Substitutions in an antibody Fv against ribonuclease P protein component 1

The starting design was an antibody Fv that sat across the strands and neighboring loops of ribonuclease P protein component 1 from a Candidatus Woesearchaeota archaeon. All structures and binding outcomes here were computed, and none was measured.

Target: MITDELIGTRVRVLNKSLEGKVVDETKFTFTIKTKEGTKKVLKAGNMFEFDIGGRKLAAKGEELVARPEERIKLTGNR

Starting design: VH: EVKLLESGPGLVAPSESLSITCTISGFSLTDYDVSWIRQPPGKGLEWLGVIRSNGNTAFNSLFKSRLSITRDNSKSQVFLEMDSLQTDDTAMYYCAKDTTAIGMEYWGQGTSVTVSS VL: EIVMTQSPKFMSTSIGDRVNITCKATQNIGDYVTWYQQKPGQSPQALIFLVTYRHTGVPARFTGSGSGTDFTLTINNVKSEDLADYFCLQFRQTPYTFGSGTKLEIK

In silico complex, binder last:
């Protein structure tokens, strides 16, 4: 599971013609700034590819359904 | 827009070597892997190998002793070299953008290689 | 090496029909399956990746299902433009391997 901060990352929604920069995240959504405007995209049902630390990391949106602060904490609490 | 274009010799004599250049645009070789695949006439697809975004390679064991995959990141080019060609190496040769969650996502148009005297 | 056994090799169908194409892997490959369409004279194009996800621009009449070792590509409401070869790929581990292909003809 991706536990990194995702706001500010480049993202590609692999099953759609949509890519850009993550500008907001809720429990169920990403808000992505694209060249054609800002789009809110559900996590569930979509496959995401993020550019994190110079690497391409893919995740099923269902695996990212958590508040961003909760997702980040999972690694730090071990 | 992602594009890949293969350029090869067309005709190769038996026992000679093959060199094919894949020129890419629309992505960086340091971001995505590039795979090589071939398709003999009227037959299925054979994965040959990959050069990964970090520069490491992996090869299909059936071809490993004869294959080399290299790249020039500054020219956006990937190179396939194959030694000791025989007539059953006649095929369409493809390069493809290799995406972790998809596999071979975008393919070039292919280049035809015929091995014949 | 993981072998992908694809069937049928050949299928002749009518416009509007529903078609199922299957791939079976010799070992569990999780969800690491992609389906390709290759129209005559063209290079392959990705249709369905990770078993169920349609690649961008792929019509909803193409669906995928399965898990583990058994995978199915379904074409609902076949259209004349679906005339093509179809094949699966496992990309769980190298060497990556393809199914032998299915030639779909439209009556």
């Amino acid at each position: 599971m991706i536990t990194d901060e995702l706001i500010g990352t480049r993202v590609r929604v692999l099953n759609k013609s949509l890519e850009g920069k993550v500008v907001d995240e809720t429990k169920f959504t990403f808000t992505i700034k694209t060249k054609e405007g800002t789009k809110k995209v559900l996590k569930a049902g979509n496959m995401f590819e993020f550019d994190i630390g110079g690497r391409k990391l893919a995740a099923k949106g269902e695996e990212l359904v958590a508040r961003p602060e909760e997702r980040i904490k999972l690694t730090g609490n071990r | 827009e992602v594009k890949l274009l293969e350029s090869g010799p067309g005709l190769v004599a038996p026992s000679e070597s093959l060199s094919i250049t894949c020129t890419i645009s629309g992505f960086s070789l340091t971001d995505y892997d590039v795979s090589w695949i071939r398709q003999p006439p009227g037959k299925g697809l054979e994965w040959l190998g990959v050069i990964r975004s970090n520069g490491n390679t992996a090869f299909n064991s059936l071809f490993k002793s004869r294959l080399s995959i290299t790249r020039d990141n500054s020219k956006s080019q990937v190179f396939l070299e194959m030694d000791s060609l025989q007539t059953d190496d006649t095929a369409m040769y493809y390069c493809a953008k290799d995406t972790t969650a998809i596999g071979m996502e975008y393919w070039g148009q292919g280049t035809s290689v015929t091995v014949s005297s | 090496e993981i072998v992908m056994t694809q069937s049928p090799k050949f299928m002749s169908t009518s416009i509007g029909d529903r078609v199922n194409i299957t791939c079976k892997a010799t070992q569990n490959i999780g969800d690491y399956v992609t389906w390709y369409q290759q129209k005559p004279g063209q290079s392959p194009q990705a249709l369905i990746f990770l078993v169920t996800y349609r690649h961008t621009g792929v019509p909803a009449r193409f669906t995928g299902s399965g898990s583990g070792t058994d995978f199915t590509l379904t074409i609902n409401n076949v259209k004349s433009e679906d005339l093509a070869d179809y094949f699966c790929l496992q990309f769980r581990q190298t060497p990556y391997t393809f199914g032998s292909g299915t030639k779909l003809e439209i009556k």

Numbering is sequential along each chain, with HC and LC marking the antibody's heavy and light chains. LC F49, L50 and Y53 covered a patch formed by target L14, N15, N46 and M47, while LC T56 lay against target K16 and hydrogen-bonded to S17. HC Y32 hydrogen-bonded to target E49 and, with HC D31, rested on target K56. HC I102 touched target L14. Salt bridges joined HC E105 to target R12 and LC D31 to target K60. Each design was compared with the parent sequence, meaning the best one up to that point.

Carrying LC D31Y and F49I, the first design was predicted to attach far less firmly. It had no reliable pose, so its contacts could not be read. Tyrosine removed the charge that had paired with target K60, and isoleucine replaced a flat ring lying on target L14, N15 and M47. Either could have been responsible.

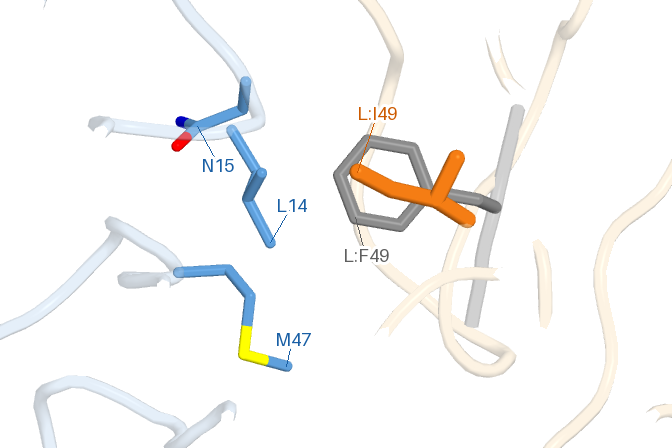
LC F49I beside target L14, N15 and M47, with the old side chain in gray, the new one in orange and target residues in blue. Each close-up shows one of several predicted models, with close polar atoms joined by dashes; only those that persist from model to model count as bonds in the text.

The model indicated that HC K97R greatly weakened the interface, leaving no dependable pose. The lysine already sat near the like charge of target R12. Arginine kept that charge on a bulkier group, which may have been harder to accommodate there.

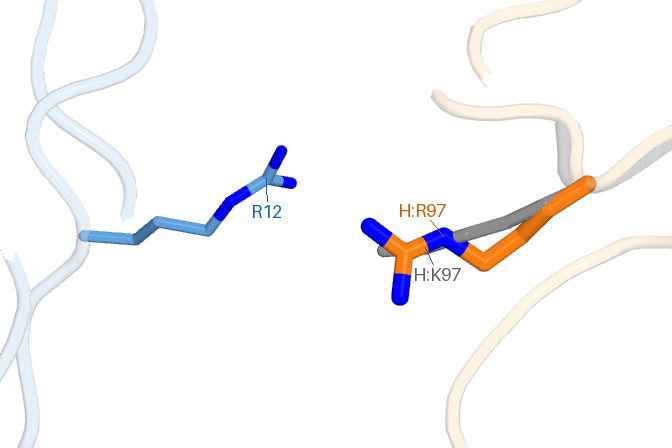
HC K97R near target R12.

With LC F49L, Y53L, R54A and T56N, binding was expected to decrease. The pose shifted, and LC L49 held no stable contact, although LC L53 now covered target L14, N15 and M47. LC N56 kept a hydrogen bond to target S17 but left K16, and LC A54 lost a faint contact with target N15. HC A101 reached target K56 and L57, but the rearrangement apparently did not make up for the losses.

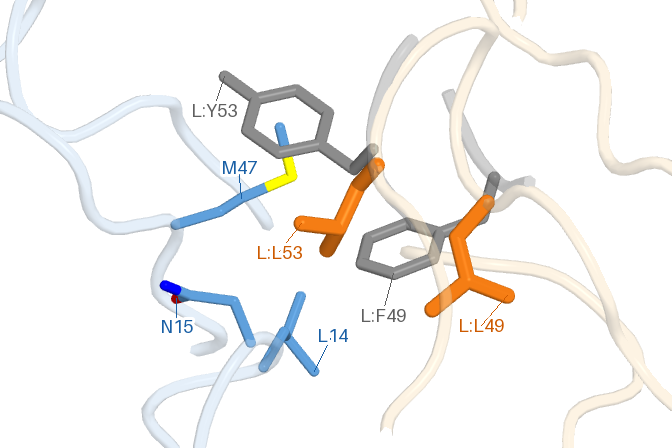
LC Y53L and F49L with target L14, N15 and M47, the old binder overlaid on the new pose.

Bearing HC D31E with LC F49W, Y53V and T56Y, the Fv was predicted to hold much less firmly. All four positions had touched the target, and the substitutions enlarged three side chains while removing the ring from LC 53. Without a credible pose, the cause could not be located.

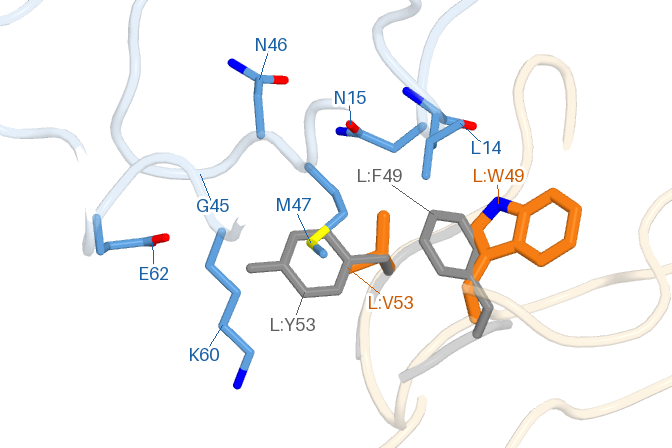
LC Y53V and F49W, overlaid on the earlier design's pose, with target L14, N15, N46, M47 and nearby residues.

According to the model, HC T99I and T100L strengthened the interface. The threonines in this CDR-H3 loop had made little or no contact. HC I99 now lay against target L14, which HC I102 no longer touched, and HC L100 rested on target K56. Nonpolar side chains plausibly suited both the leucine and the lysine's hydrocarbon stem. The pair was carried forward in the parent sequence.

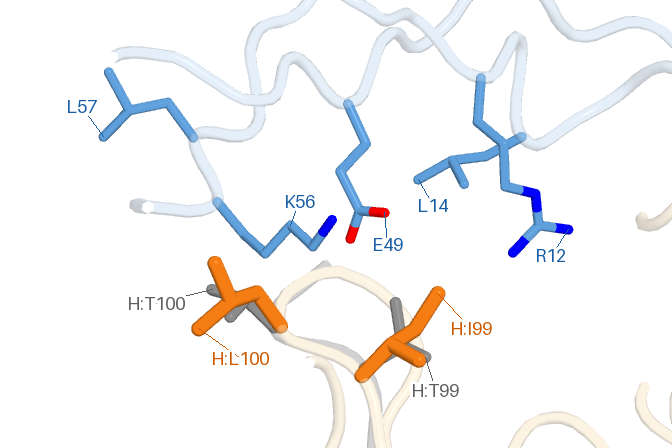
HC T99I and T100L among target R12, L14, E49, K56 and L57.

Once HC Y32I and LC Y53F were introduced, expected binding fell sharply. HC I32 lost the tyrosine's hydrogen bond to target E49 and its packing on E49 and K56. LC F53 kept the parent's contacts with target N46, M47 and K60, and HC Y106 gained a hydrogen bond to target R12. This pointed toward HC 32 as the cause, though neither substitution was tested alone.

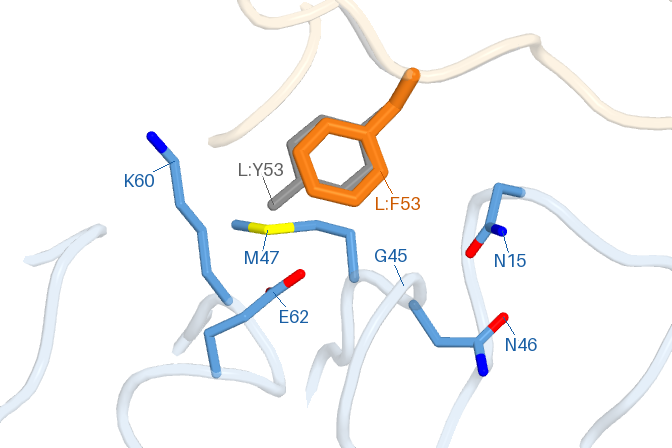
LC Y53F with target N46, M47, K60 and nearby residues.

Carrying HC L100M and G103K with LC Y32Q and R92K, the binder was predicted to attach less firmly. HC M100 extended from target K56 to L57 and A58, and HC K103 hydrogen-bonded to the backbone of target L14. Neither LC position engaged the target before or after. The added contacts did not explain the decline.

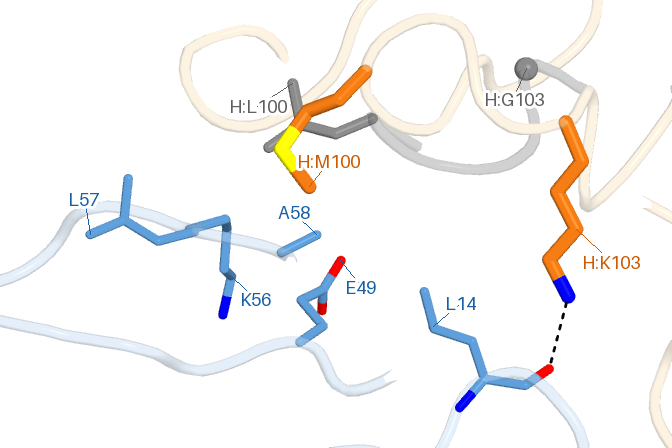
HC L100M and G103K with target L14, E49, K56, L57 and A58.

In the model, LC L50R strengthened the interface. Arginine lay on target M47 as leucine had, presumably through its hydrocarbon stem, but also brought a positive charge near target K60. The contacts offered no clear reason for the gain, yet showed that a nearby like charge need not rule out a substitution. LC R50 joined the parent sequence.

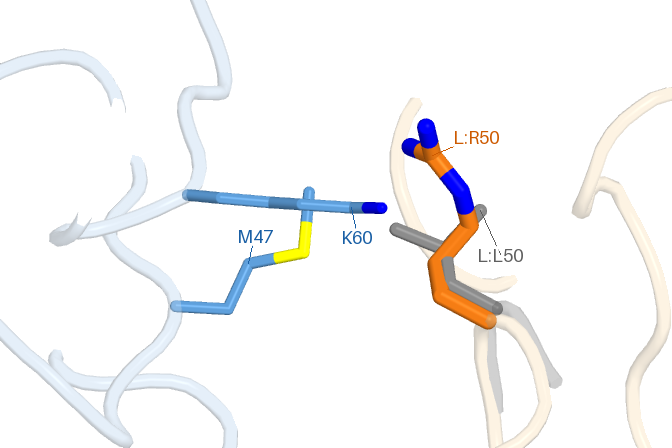
LC L50R beside target M47 and K60.

For HC E105V, binding was expected to drop below that of the parent sequence. Valine could not form the salt bridge to target R12 and made no lasting contact. HC Y32 gained a hydrogen bond to R12 and HC I102 reached target L14 and M47, while HC A101 left M47 and LC F49 left L14. The lost charge pair was the likeliest cause.

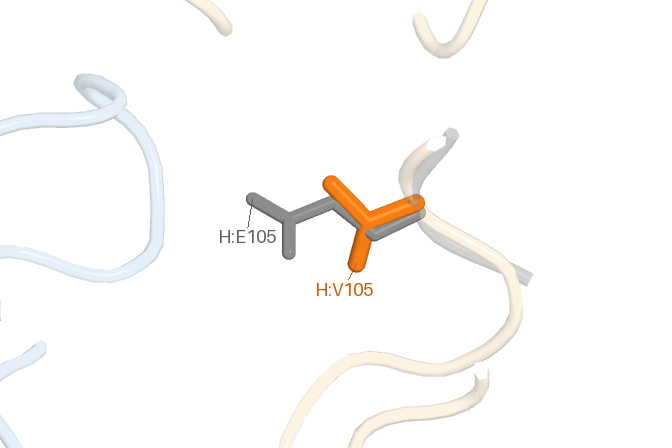
HC E105V, with the old binder overlaid on the new pose and no target residue close enough to draw.

With HC D33N, A58D and G103A plus LC T56I, the Fv was predicted to attach more firmly. None of the three HC positions made steady contact before or after. LC I56 gave up the threonine's hydrogen bonds to target S17 and lay against both K16 and S17. Those bonds therefore seemed dispensable, although the gain could not be assigned to any one substitution. All four entered the parent sequence.

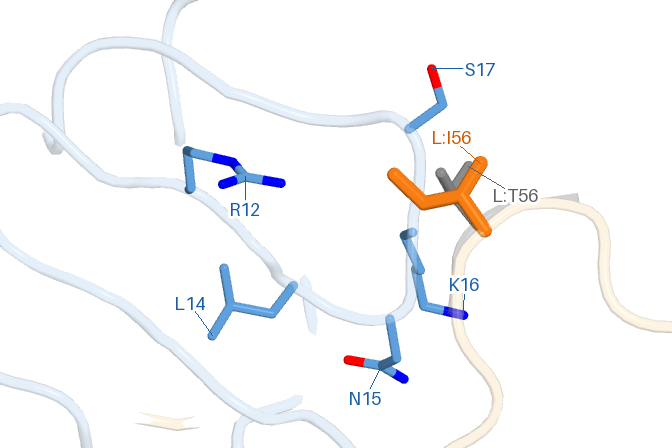
LC T56I with target R12, L14, N15, K16 and S17.

The model suggested that HC I99K weakened the interface. Lysine still touched target L14, but the salt bridge from HC E105 to target R12 disappeared, as did the contact of HC L100 with target K56. HC Y32 hydrogen-bonded to R12 instead. An extra positive charge may have unsettled the groups around that arginine.

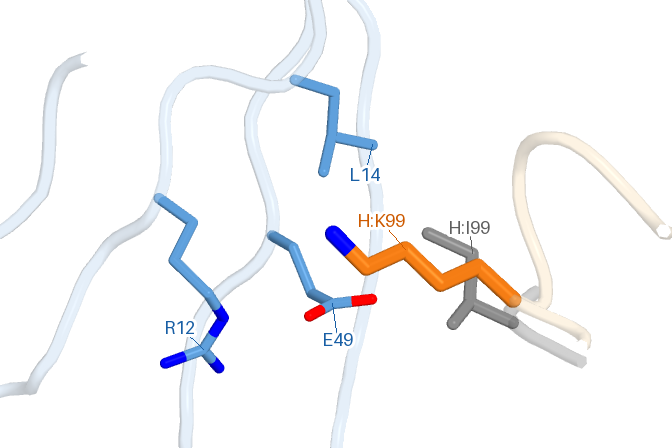
HC I99K with target R12, L14 and E49.

Once HC A101S and LC H55L were made, binding was expected to decrease. Serine stayed against target M47, and LC L55 only grazed target L14 and N15, where histidine had grazed L14. A hydroxyl may suit the methionine less well than alanine's plain methyl group, but the contacts changed too little to say.

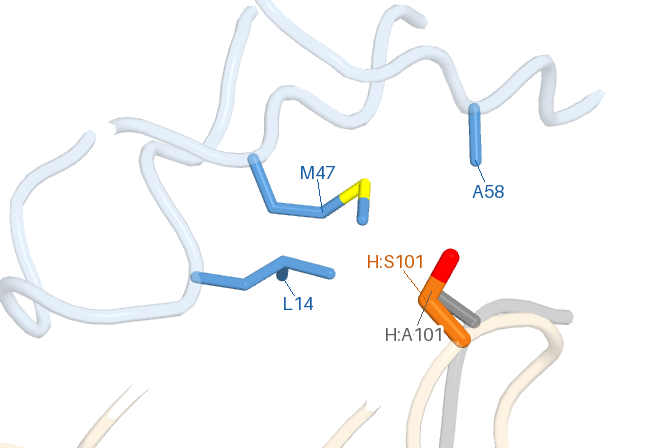
HC A101S with target L14, M47 and A58.

Carrying HC Y32Q and L100V with LC R54T and I56W, the binder was predicted to grip less firmly. HC Q32 preserved the hydrogen bond to target E49 and contact with K56, but no longer packed against E49. The shorter HC V100 only brushed target K56 and A58. The LC positions kept their partners, so thinner HC packing was a plausible explanation.

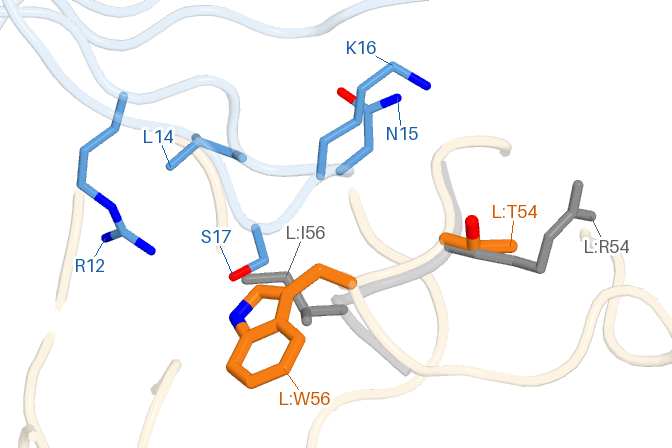
LC I56W and R54T with target R12, L14, N15, K16 and S17.

By the model's estimate, HC Y106Q and LC D31W weakened the interface greatly. LC W31 lost the salt bridge to target K60 and found no replacement contact. HC Q106 lost a marginal contact with target R12, and HC A101 came away from target M47. The salt bridge seemed the larger loss, consistent with the earlier design containing LC D31Y, though neither design isolated it.

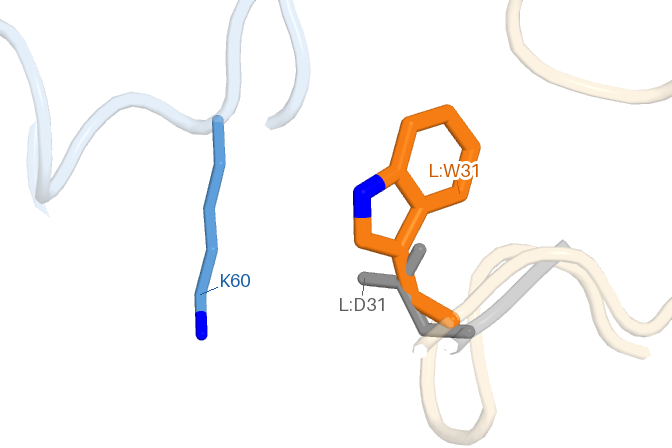
LC D31W near target K60.

With LC F49E, R50H, R54G and I56V, expected binding fell steeply, and no trustworthy pose emerged. Glutamate put a charge where phenylalanine had covered nonpolar target L14 and M47, and histidine displaced the previously favored LC R50. Both were plausible causes, inseparable from the other two substitutions.

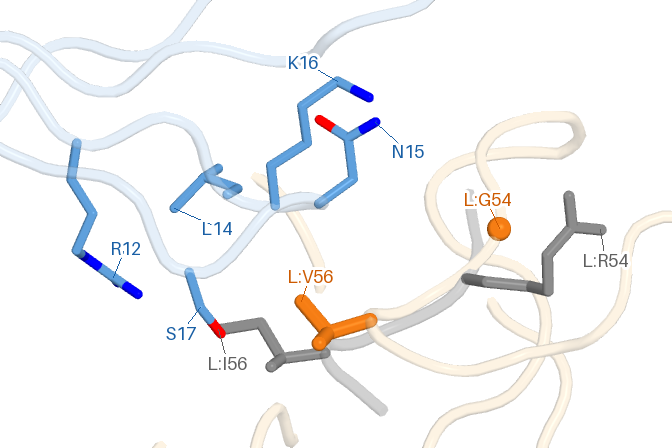
LC I56V and R54G with target R12, L14, N15, K16 and S17.

Bearing LC Y53E, the Fv was predicted to attach far less firmly. The tyrosine had spanned target N15, N46, M47 and K60, whereas glutamate only skimmed target N15 and G45 and formed no salt bridge to K60. LC I56 also lost contact with target S17. This site appeared to favor a broad, uncharged side chain.

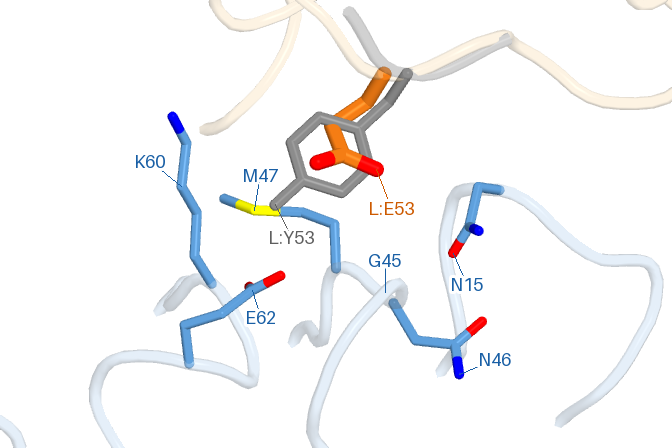
LC Y53E with target N15, G45, N46, M47, K60 and E62.

The best design overall carried HC D33N, A58D, T99I, T100L and G103A with LC L50R and T56I. It had a confidently modelled interface and was predicted to bind far better than the starting design.

Final design: VH: EVKLLESGPGLVAPSESLSITCTISGFSLTDYNVSWIRQPPGKGLEWLGVIRSNGNTDFNSLFKSRLSITRDNSKSQVFLEMDSLQTDDTAMYYCAKDILAIAMEYWGQGTSVTVSS VL: EIVMTQSPKFMSTSIGDRVNITCKATQNIGDYVTWYQQKPGQSPQALIFRVTYRHIGVPARFTGSGSGTDFTLTINNVKSEDLADYFCLQFRQTPYTFGSGTKLEIK

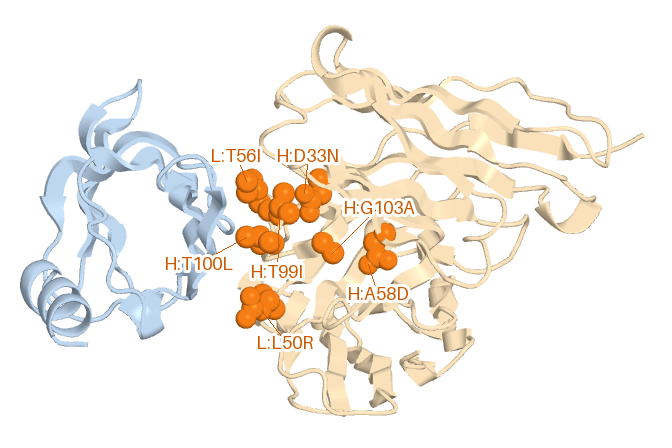
The whole final complex, with the target in pale blue, the binder in pale orange and side chains that differ from the start as orange spheres.

The predictions favored a binder that covered target L14, N15, N46 and M47 with the aromatic rings of LC F49 and Y53, supported by arginine at LC 50, isoleucine at HC 99 and alanine at HC 101. They also favored leucine at HC 100 against target K56, tyrosine at HC 32 for both packing and hydrogen bonding to target E49, and isoleucine at LC 56 against target K16 and S17. Acidic side chains at HC 105 and LC 31 supplied partners for target R12 and K60.

The predictions argued against removing either acid, placing glutamate at LC 53, or introducing arginine at HC 97 or lysine at HC 99 near target R12. Every design that replaced LC F49, LC D31 or HC Y32 also fared worse, but each included other substitutions, so the case for those residues was less direct.